# Editing a minibinder against an SCP2 domain protein

The target was an SCP2 sterol-binding domain-containing protein from Micromonosporaceae.

Target sequence, possibly a single domain of the protein: MDRTVEYFSGPARERTKLLPRGFSATVRLDLRRPGRIDHWYLIITERDISISQEGEREADCVISADGEVFDRLVAGADPTAATLRSELVFRGSPSVMIHFQRLLPGPPDARGPKRVHGGGGEGRGR

Starting minibinder: DIEFYEKIMSELKYIEIAAKDEEIEDKISSALSAIYTNEDPELSPKEILRKLLEKARKVVEEAKKQ

Modelled complex:
Amino acid sequence: MDRTVEYFSGPARERTKLLPRGFSATVRLDLRRPGRIDHWYLIITERDISISQEGEREADCVISADGEVFDRLVAGADPTAATLRSELVFRGSPSVMIHFQRLLPGPPDARGPKRVHGGGGEGRGR
Amino acid sequence: DIEFYEKIMSELKYIEIAAKDEEIEDKISSALSAIYTNEDPELSPKEILRKLLEKARKVVEEAKKQ
């Protein structure tokens, strides 16, 4: 099963509680794969998310990325970093652009900067 | 709005590229991710975007004071 479909069919639903009250959006994901572009539609509310491959629909925001980039994002990679590197591109609703990250598993405190070196110098001892 | 978002995001991307320092870039992305995750979801998108830009500039400014 596609990792994006699997994530938004289950785990992402636990994160809809982080969205503002009354949030509702249709999002199109354009994910580039070798020789094709997958088009997914997410129907997102504060209570639920559904994902489908239905054809042309109006979307509040179109999100574009390489499929491998997005696979890493649903696995925990930092979506803010990807956005800043233009690996994840949003067009449309600013509300979606701001709040979509809340649905992805990579929160800042799970990735935050740390000294990865042990106590000798600049490292962090955890 | 869409134009406002695009302008802010372009400036954020420029700030990160101009830093040319992977550690500073990581600090920027980490700080912005904290805003995305921890700010009150009821704040307007415009206010959140303004906070993102102000924070990115502050991170770079503090890094360059050394």

Every structure and outcome here reflects a computed picture of the interface, and none was measured in a lab.

1. I2L and P45V together raised predicted affinity, and both were carried forward. The starting design had no reliable placement on the target, but now V45, in the binder's third helix, rested against target P94, S95 and I98. L2, in the first helix, grazed target G92, P94 and M97. Valine may suit that largely nonpolar patch, and losing proline may help the helix, but neither edit was tested alone.

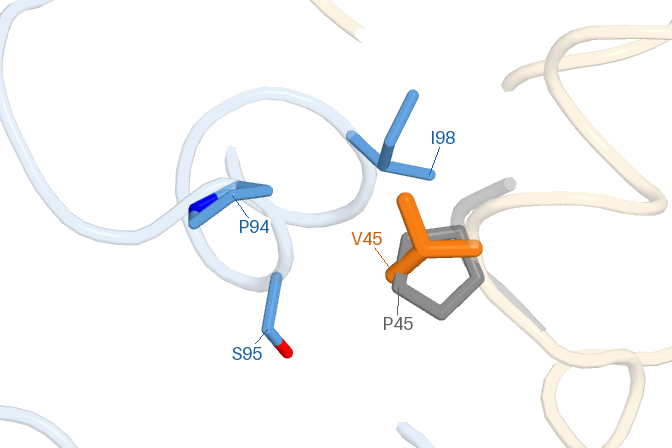
P45V with target P94, S95 and I98; close-ups show the old side chain in gray, the new one in orange and target residues in blue. Only one of the repeated predictions is pictured each time, with dashes for its possible hydrogen bonds; the text goes by what most predictions agree on, which may be fewer bonds.

2. D26P with L52F was disfavored by the calculation and dropped. Binder D26 had made no lasting target contact, and L52 had only brushed target I98, yet the variant could not be placed reliably. Proline may have disturbed the second helix, or phenylalanine may have crowded the third.

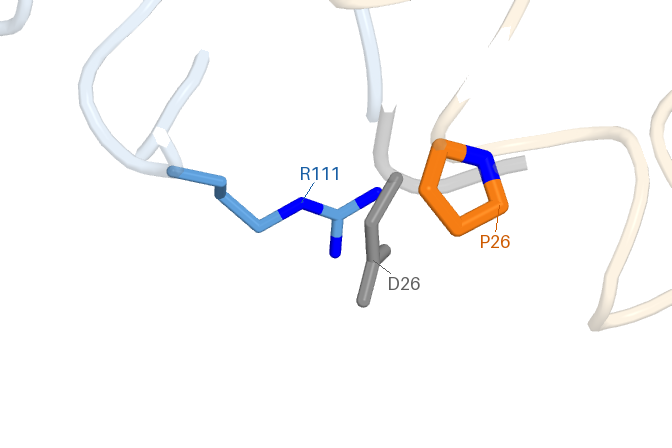
D26P with target R111.

3. D26Y, P41D and E42V gave far lower predicted affinity and were discarded. In the binder's loop, P41 had lain against target L19 and P20, while E42 had touched P20 and hydrogen-bonded to the backbone of target R21. The variant had no dependable pose, perhaps because this loop was disrupted, though the edit at position 26 could also have contributed.

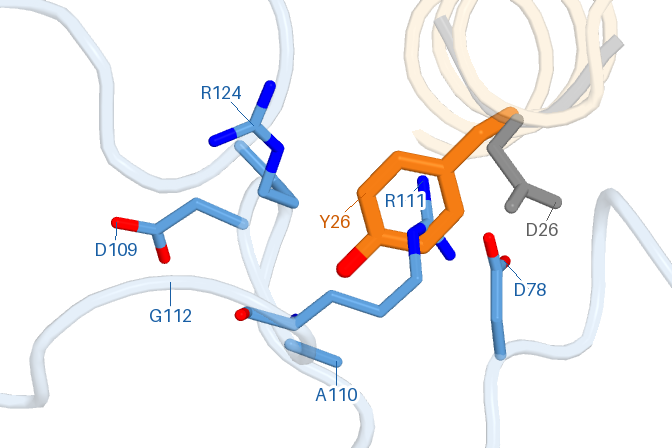
D26Y, laid onto the earlier design's pose, with target D78, D109, A110, R111, G112 and R124.

4. Y36I was favored by the calculation and joined the best design so far. The tyrosine, in the second helix, had contacted target T80, I98 and Q101. Isoleucine kept only Q101 of these, along with the backbone hydrogen bond to target R102, and binder L49 lost its contact with I98. A smaller nonpolar side chain may fit more comfortably here, but the contacts alone did not explain the gain.

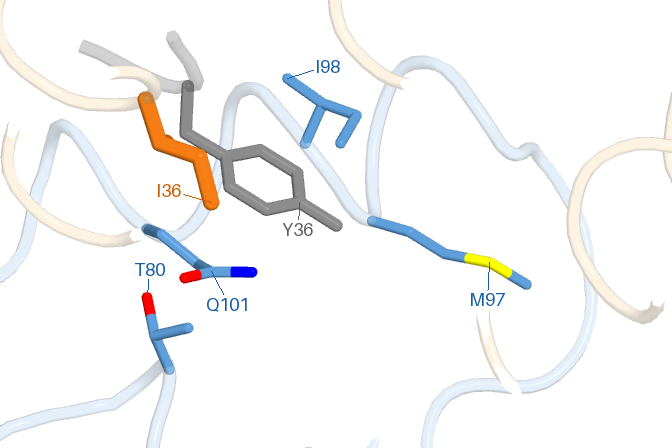
Y36I with target T80, M97, I98 and Q101.

5. K13E and S29K were strongly disfavored and left behind. Binder K13, in the first helix, had leaned on target L84 and hydrogen-bonded to S86, while binder S29, in the second, had sat against target A81. No clear binding arrangement remained. Glutamate cannot donate a hydrogen bond as lysine does, and lysine may be too long for the space beside A81, so either edit could have been responsible.

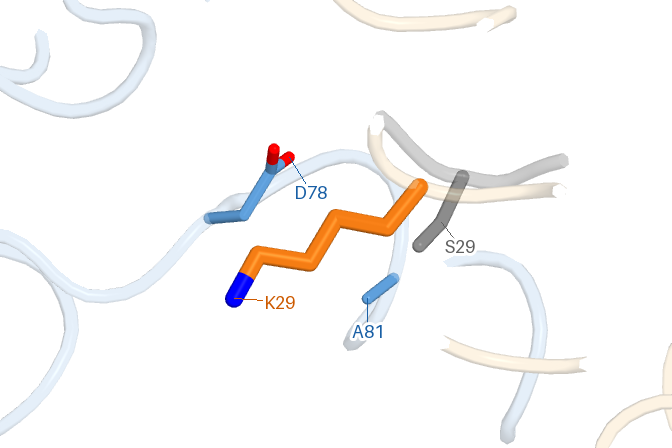
S29K with target D78 and A81.

6. N38F left predicted affinity about the same and was not kept. The asparagine, in the second helix, had touched target R111, whereas phenylalanine found no consistent partner. Binder L49 meanwhile regained its contact with target I98. These changes may have offset each other, or both may have mattered little.

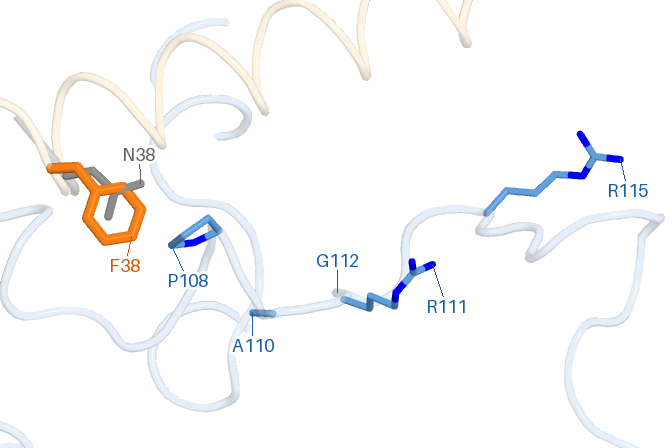
N38F with target P108, A110, R111, G112 and R115.

7. With E16Y, predicted affinity was much higher, and the variant became the best design so far. The glutamate, in the first helix, had contacted only target L84. Tyrosine lay against both L84 and R85 and formed a hydrogen bond with R85. Its chemistry probably suits this pair, since the ring can cover leucine and the nonpolar stretch of arginine while the hydroxyl offers a polar partner.

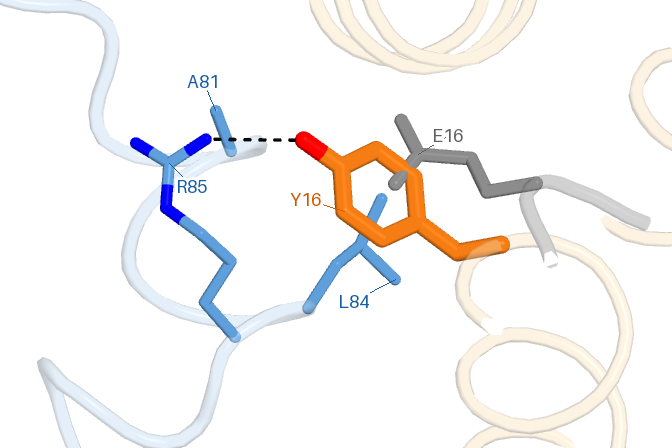
E16Y with target A81, L84 and R85.

8. L2W, Y16D and E42L sharply lowered predicted affinity, and none was retained. Aspartate at position 16 still touched target L84 but lost both the packing and the hydrogen bond with R85. Binder L42 gave up the contacts with target P20 and R21. New contacts, from binder W2 to target R91 and G92 and from binder I36 to target I98, did not compensate. Given the previous variant, losing the tyrosine was a likely contributor.

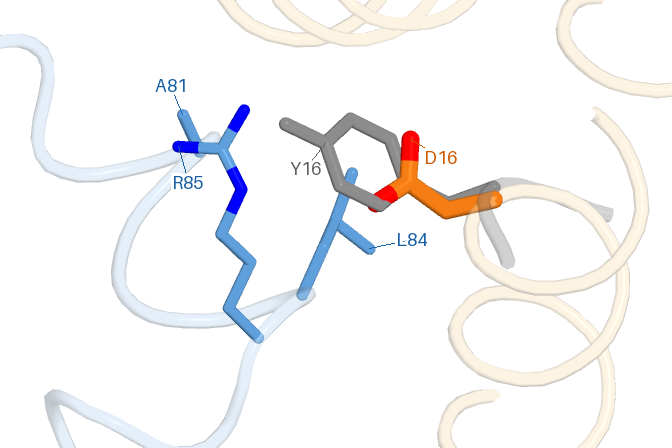
Y16D with target A81, L84 and R85.

9. D40S, E42D and R50L were neither favored nor disfavored, so the best design so far stood. Binder position 40 skimmed target R102 with either side chain, and position 50 had no regular target partner before or after. The shorter D42 lost glutamate's contacts with target P20 and R21, which suggested that they were dispensable.

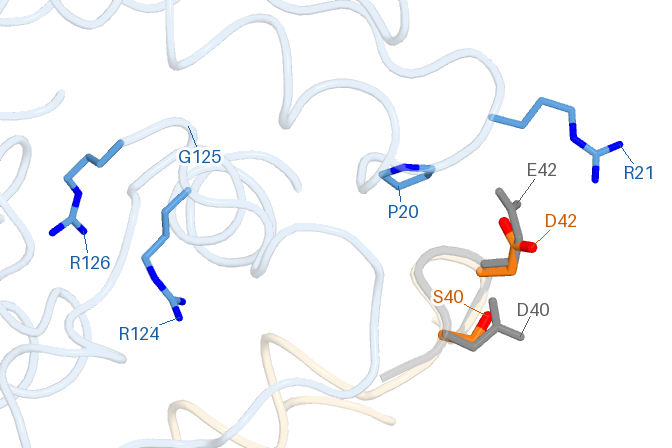
E42D and D40S with target P20, R21, R124, G125 and R126.

10. D1S, T37K and E47K gave higher predicted affinity, and all were carried forward. Binder position 1 lost a faint contact with target P94, and position 47 still had no stable partner. In the second helix, T37 had grazed target R102, whereas K37 sat near target R15, a normally unfavorable meeting of positive charges. Binder S33 gained a contact with target P107, which may have helped, but the edited residues' own contacts did not account for the result.

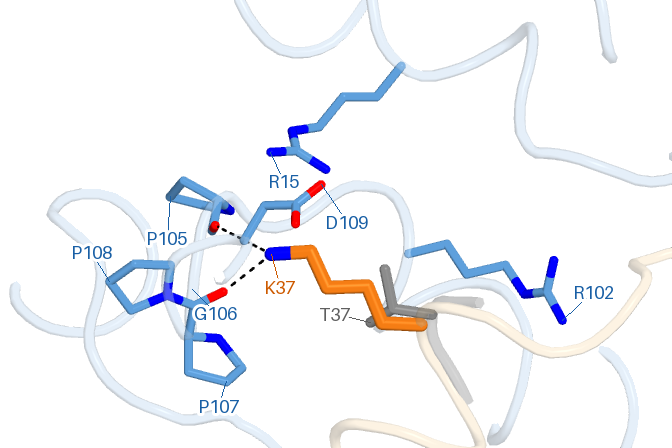
T37K with target R15, R102 and P105 through D109.

11. The variant with Y5A, K13Y and L52H was heavily disfavored and set aside. Binder Y5, in the first helix, had covered target P94 and M97, and binder K13 had engaged target L84 and S86. Alanine removed the ring, tyrosine replaced a flexible side chain with a bulky one, and histidine added polarity near target I98. Any of these might explain why the binder no longer had a trustworthy placement.

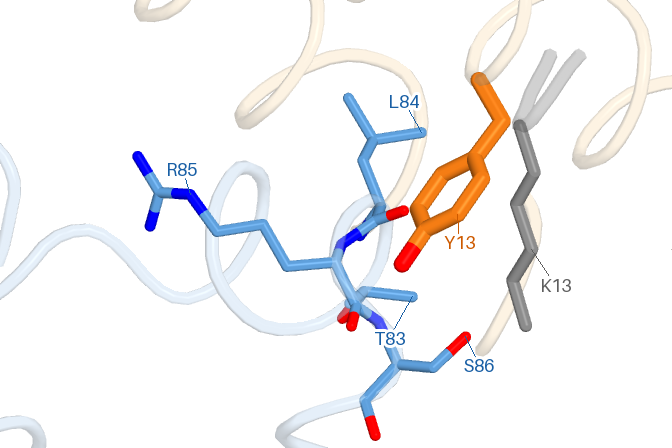
K13Y, laid onto the earlier design's pose, with target T83, L84, R85 and S86.

12. E22P with E42D made little difference to predicted affinity and was not adopted. Binder position 22, in the second helix, had no persistent target contact in either form. D42 kept the hydrogen bond to the backbone of target R21 and added a salt bridge to that arginine, but lost contact with P20. Exposed salt bridges often contribute little because water competes for both charges, which may have been the case here.

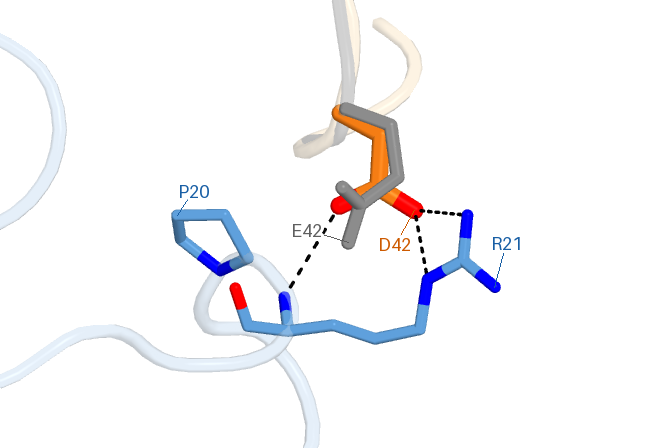
E42D with target P20 and R21.

13. After L12H, P41W and E42Q, predicted affinity was far lower, and the edits were dropped. Binder L12 had lightly touched target L84, and both loop residues had rested on target P20. The variant had no well-defined pose. Exchanging a compact, rigid proline for tryptophan may have reshaped the loop, although its effect could not be separated from the others.

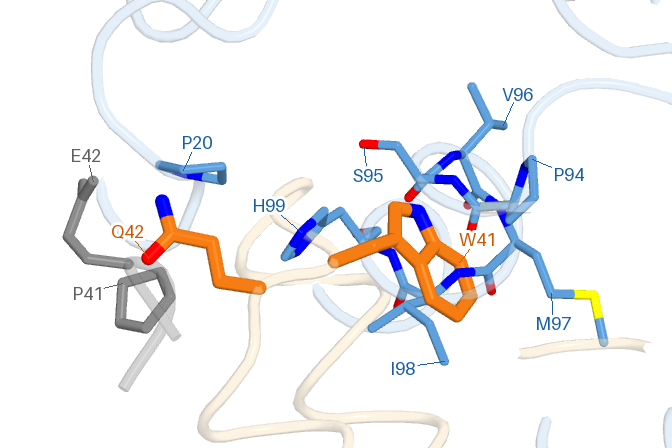
P41W and E42Q, laid onto the earlier design's pose, with target P20 and P94 through H99.

14. P41N alone was strongly disfavored, so the proline stayed. Asparagine lost the contact with target P20, and the binder shifted. The hydrogen bonds from binder K13 and Y16 to target S86 and R85 disappeared, as did the contact between binder S33 and target P107. New packing by binder L2, L12 and K13 did not make up for this. Proline probably held the loop in a shape that positioned distant parts of the interface.

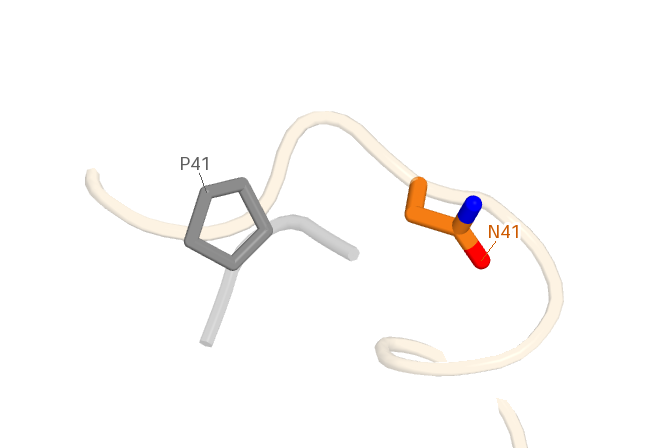
P41N, with the old binder laid onto the new pose and no target residue near enough to draw.

15. L12F brought a large fall in predicted affinity and was rejected. In the first helix, phenylalanine pressed against target L84, which leucine had only brushed, but the neighboring binder K13 lost its own contact with L84. The larger ring may have displaced a more useful interaction.

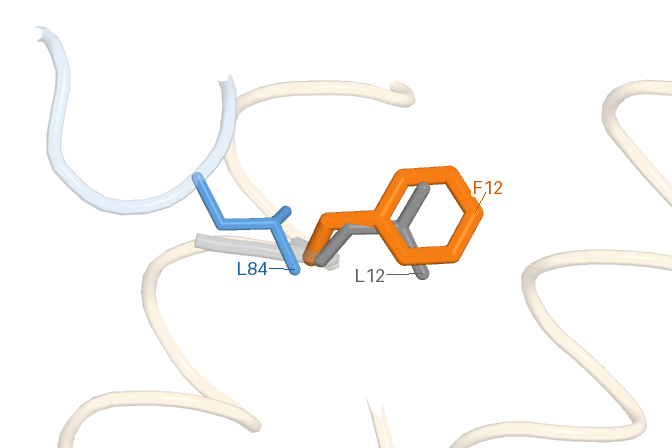
L12F with target L84, the old binder laid onto the new pose.

16. E42D by itself left predicted affinity essentially unchanged, and glutamate was retained. Aspartate preserved the hydrogen bond to the backbone of target R21 but no longer touched P20, while binder P41 gained a contact with target L19. As in the earlier variants containing this edit, either acidic side chain appeared acceptable.

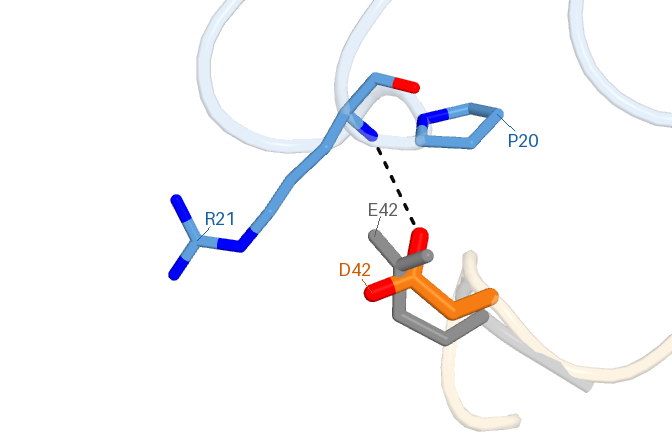
E42D with target P20 and R21.

The best design overall was variant 10, which carried D1S, I2L, E16Y, Y36I, T37K, P45V and E47K. Its predicted affinity was far higher than that of the start, and its interface was modelled with confidence.

Final minibinder: SLEFYEKIMSELKYIYIAAKDEEIEDKISSALSAIIKNEDPELSVKKILRKLLEKARKVVEEAKKQ

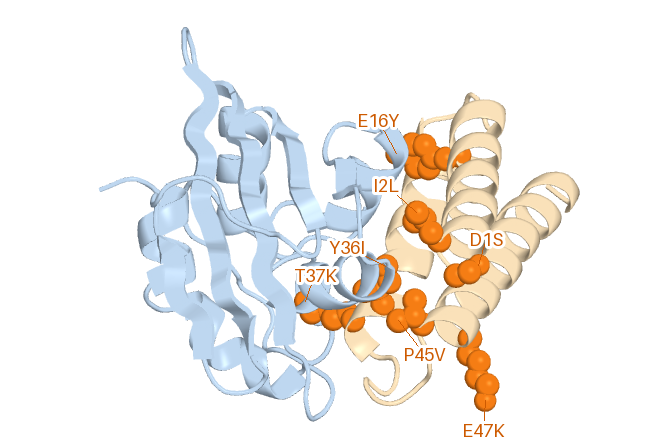
The final complex, with the target in pale blue, the binder in pale orange and side chains that differ from the start as orange spheres.

Against this target, the predictions favored a binder that used all three helices and a loop. In the first helix, the clearest preference was for tyrosine at position 16, whose ring and hydroxyl suited target L84 and R85. Binder K13 offered a long, hydrogen-bonding side chain to target L84 and S86, while aromatic Y5 and nonpolar M9 covered the patch around target M97. In the second helix, isoleucine was preferred to tyrosine at position 36 beside target Q101, and small serines at 29 and 33 met target A81 and P107. In the third, nonpolar V45 and I48 lay against target P94, S95 and I98.

In the loop, the predictions favored proline at 41 against target P20 and accepted either acidic residue at 42. The backbones of binder I36 and E39 supplied hydrogen bonds to target R102. The clearest edits to avoid were P41N and L12F, each strongly disfavored alone. Edits at binder positions 5, 13, 26, 29 and 52 were disfavored too, but were tested only in combinations, so their individual costs remained uncertain.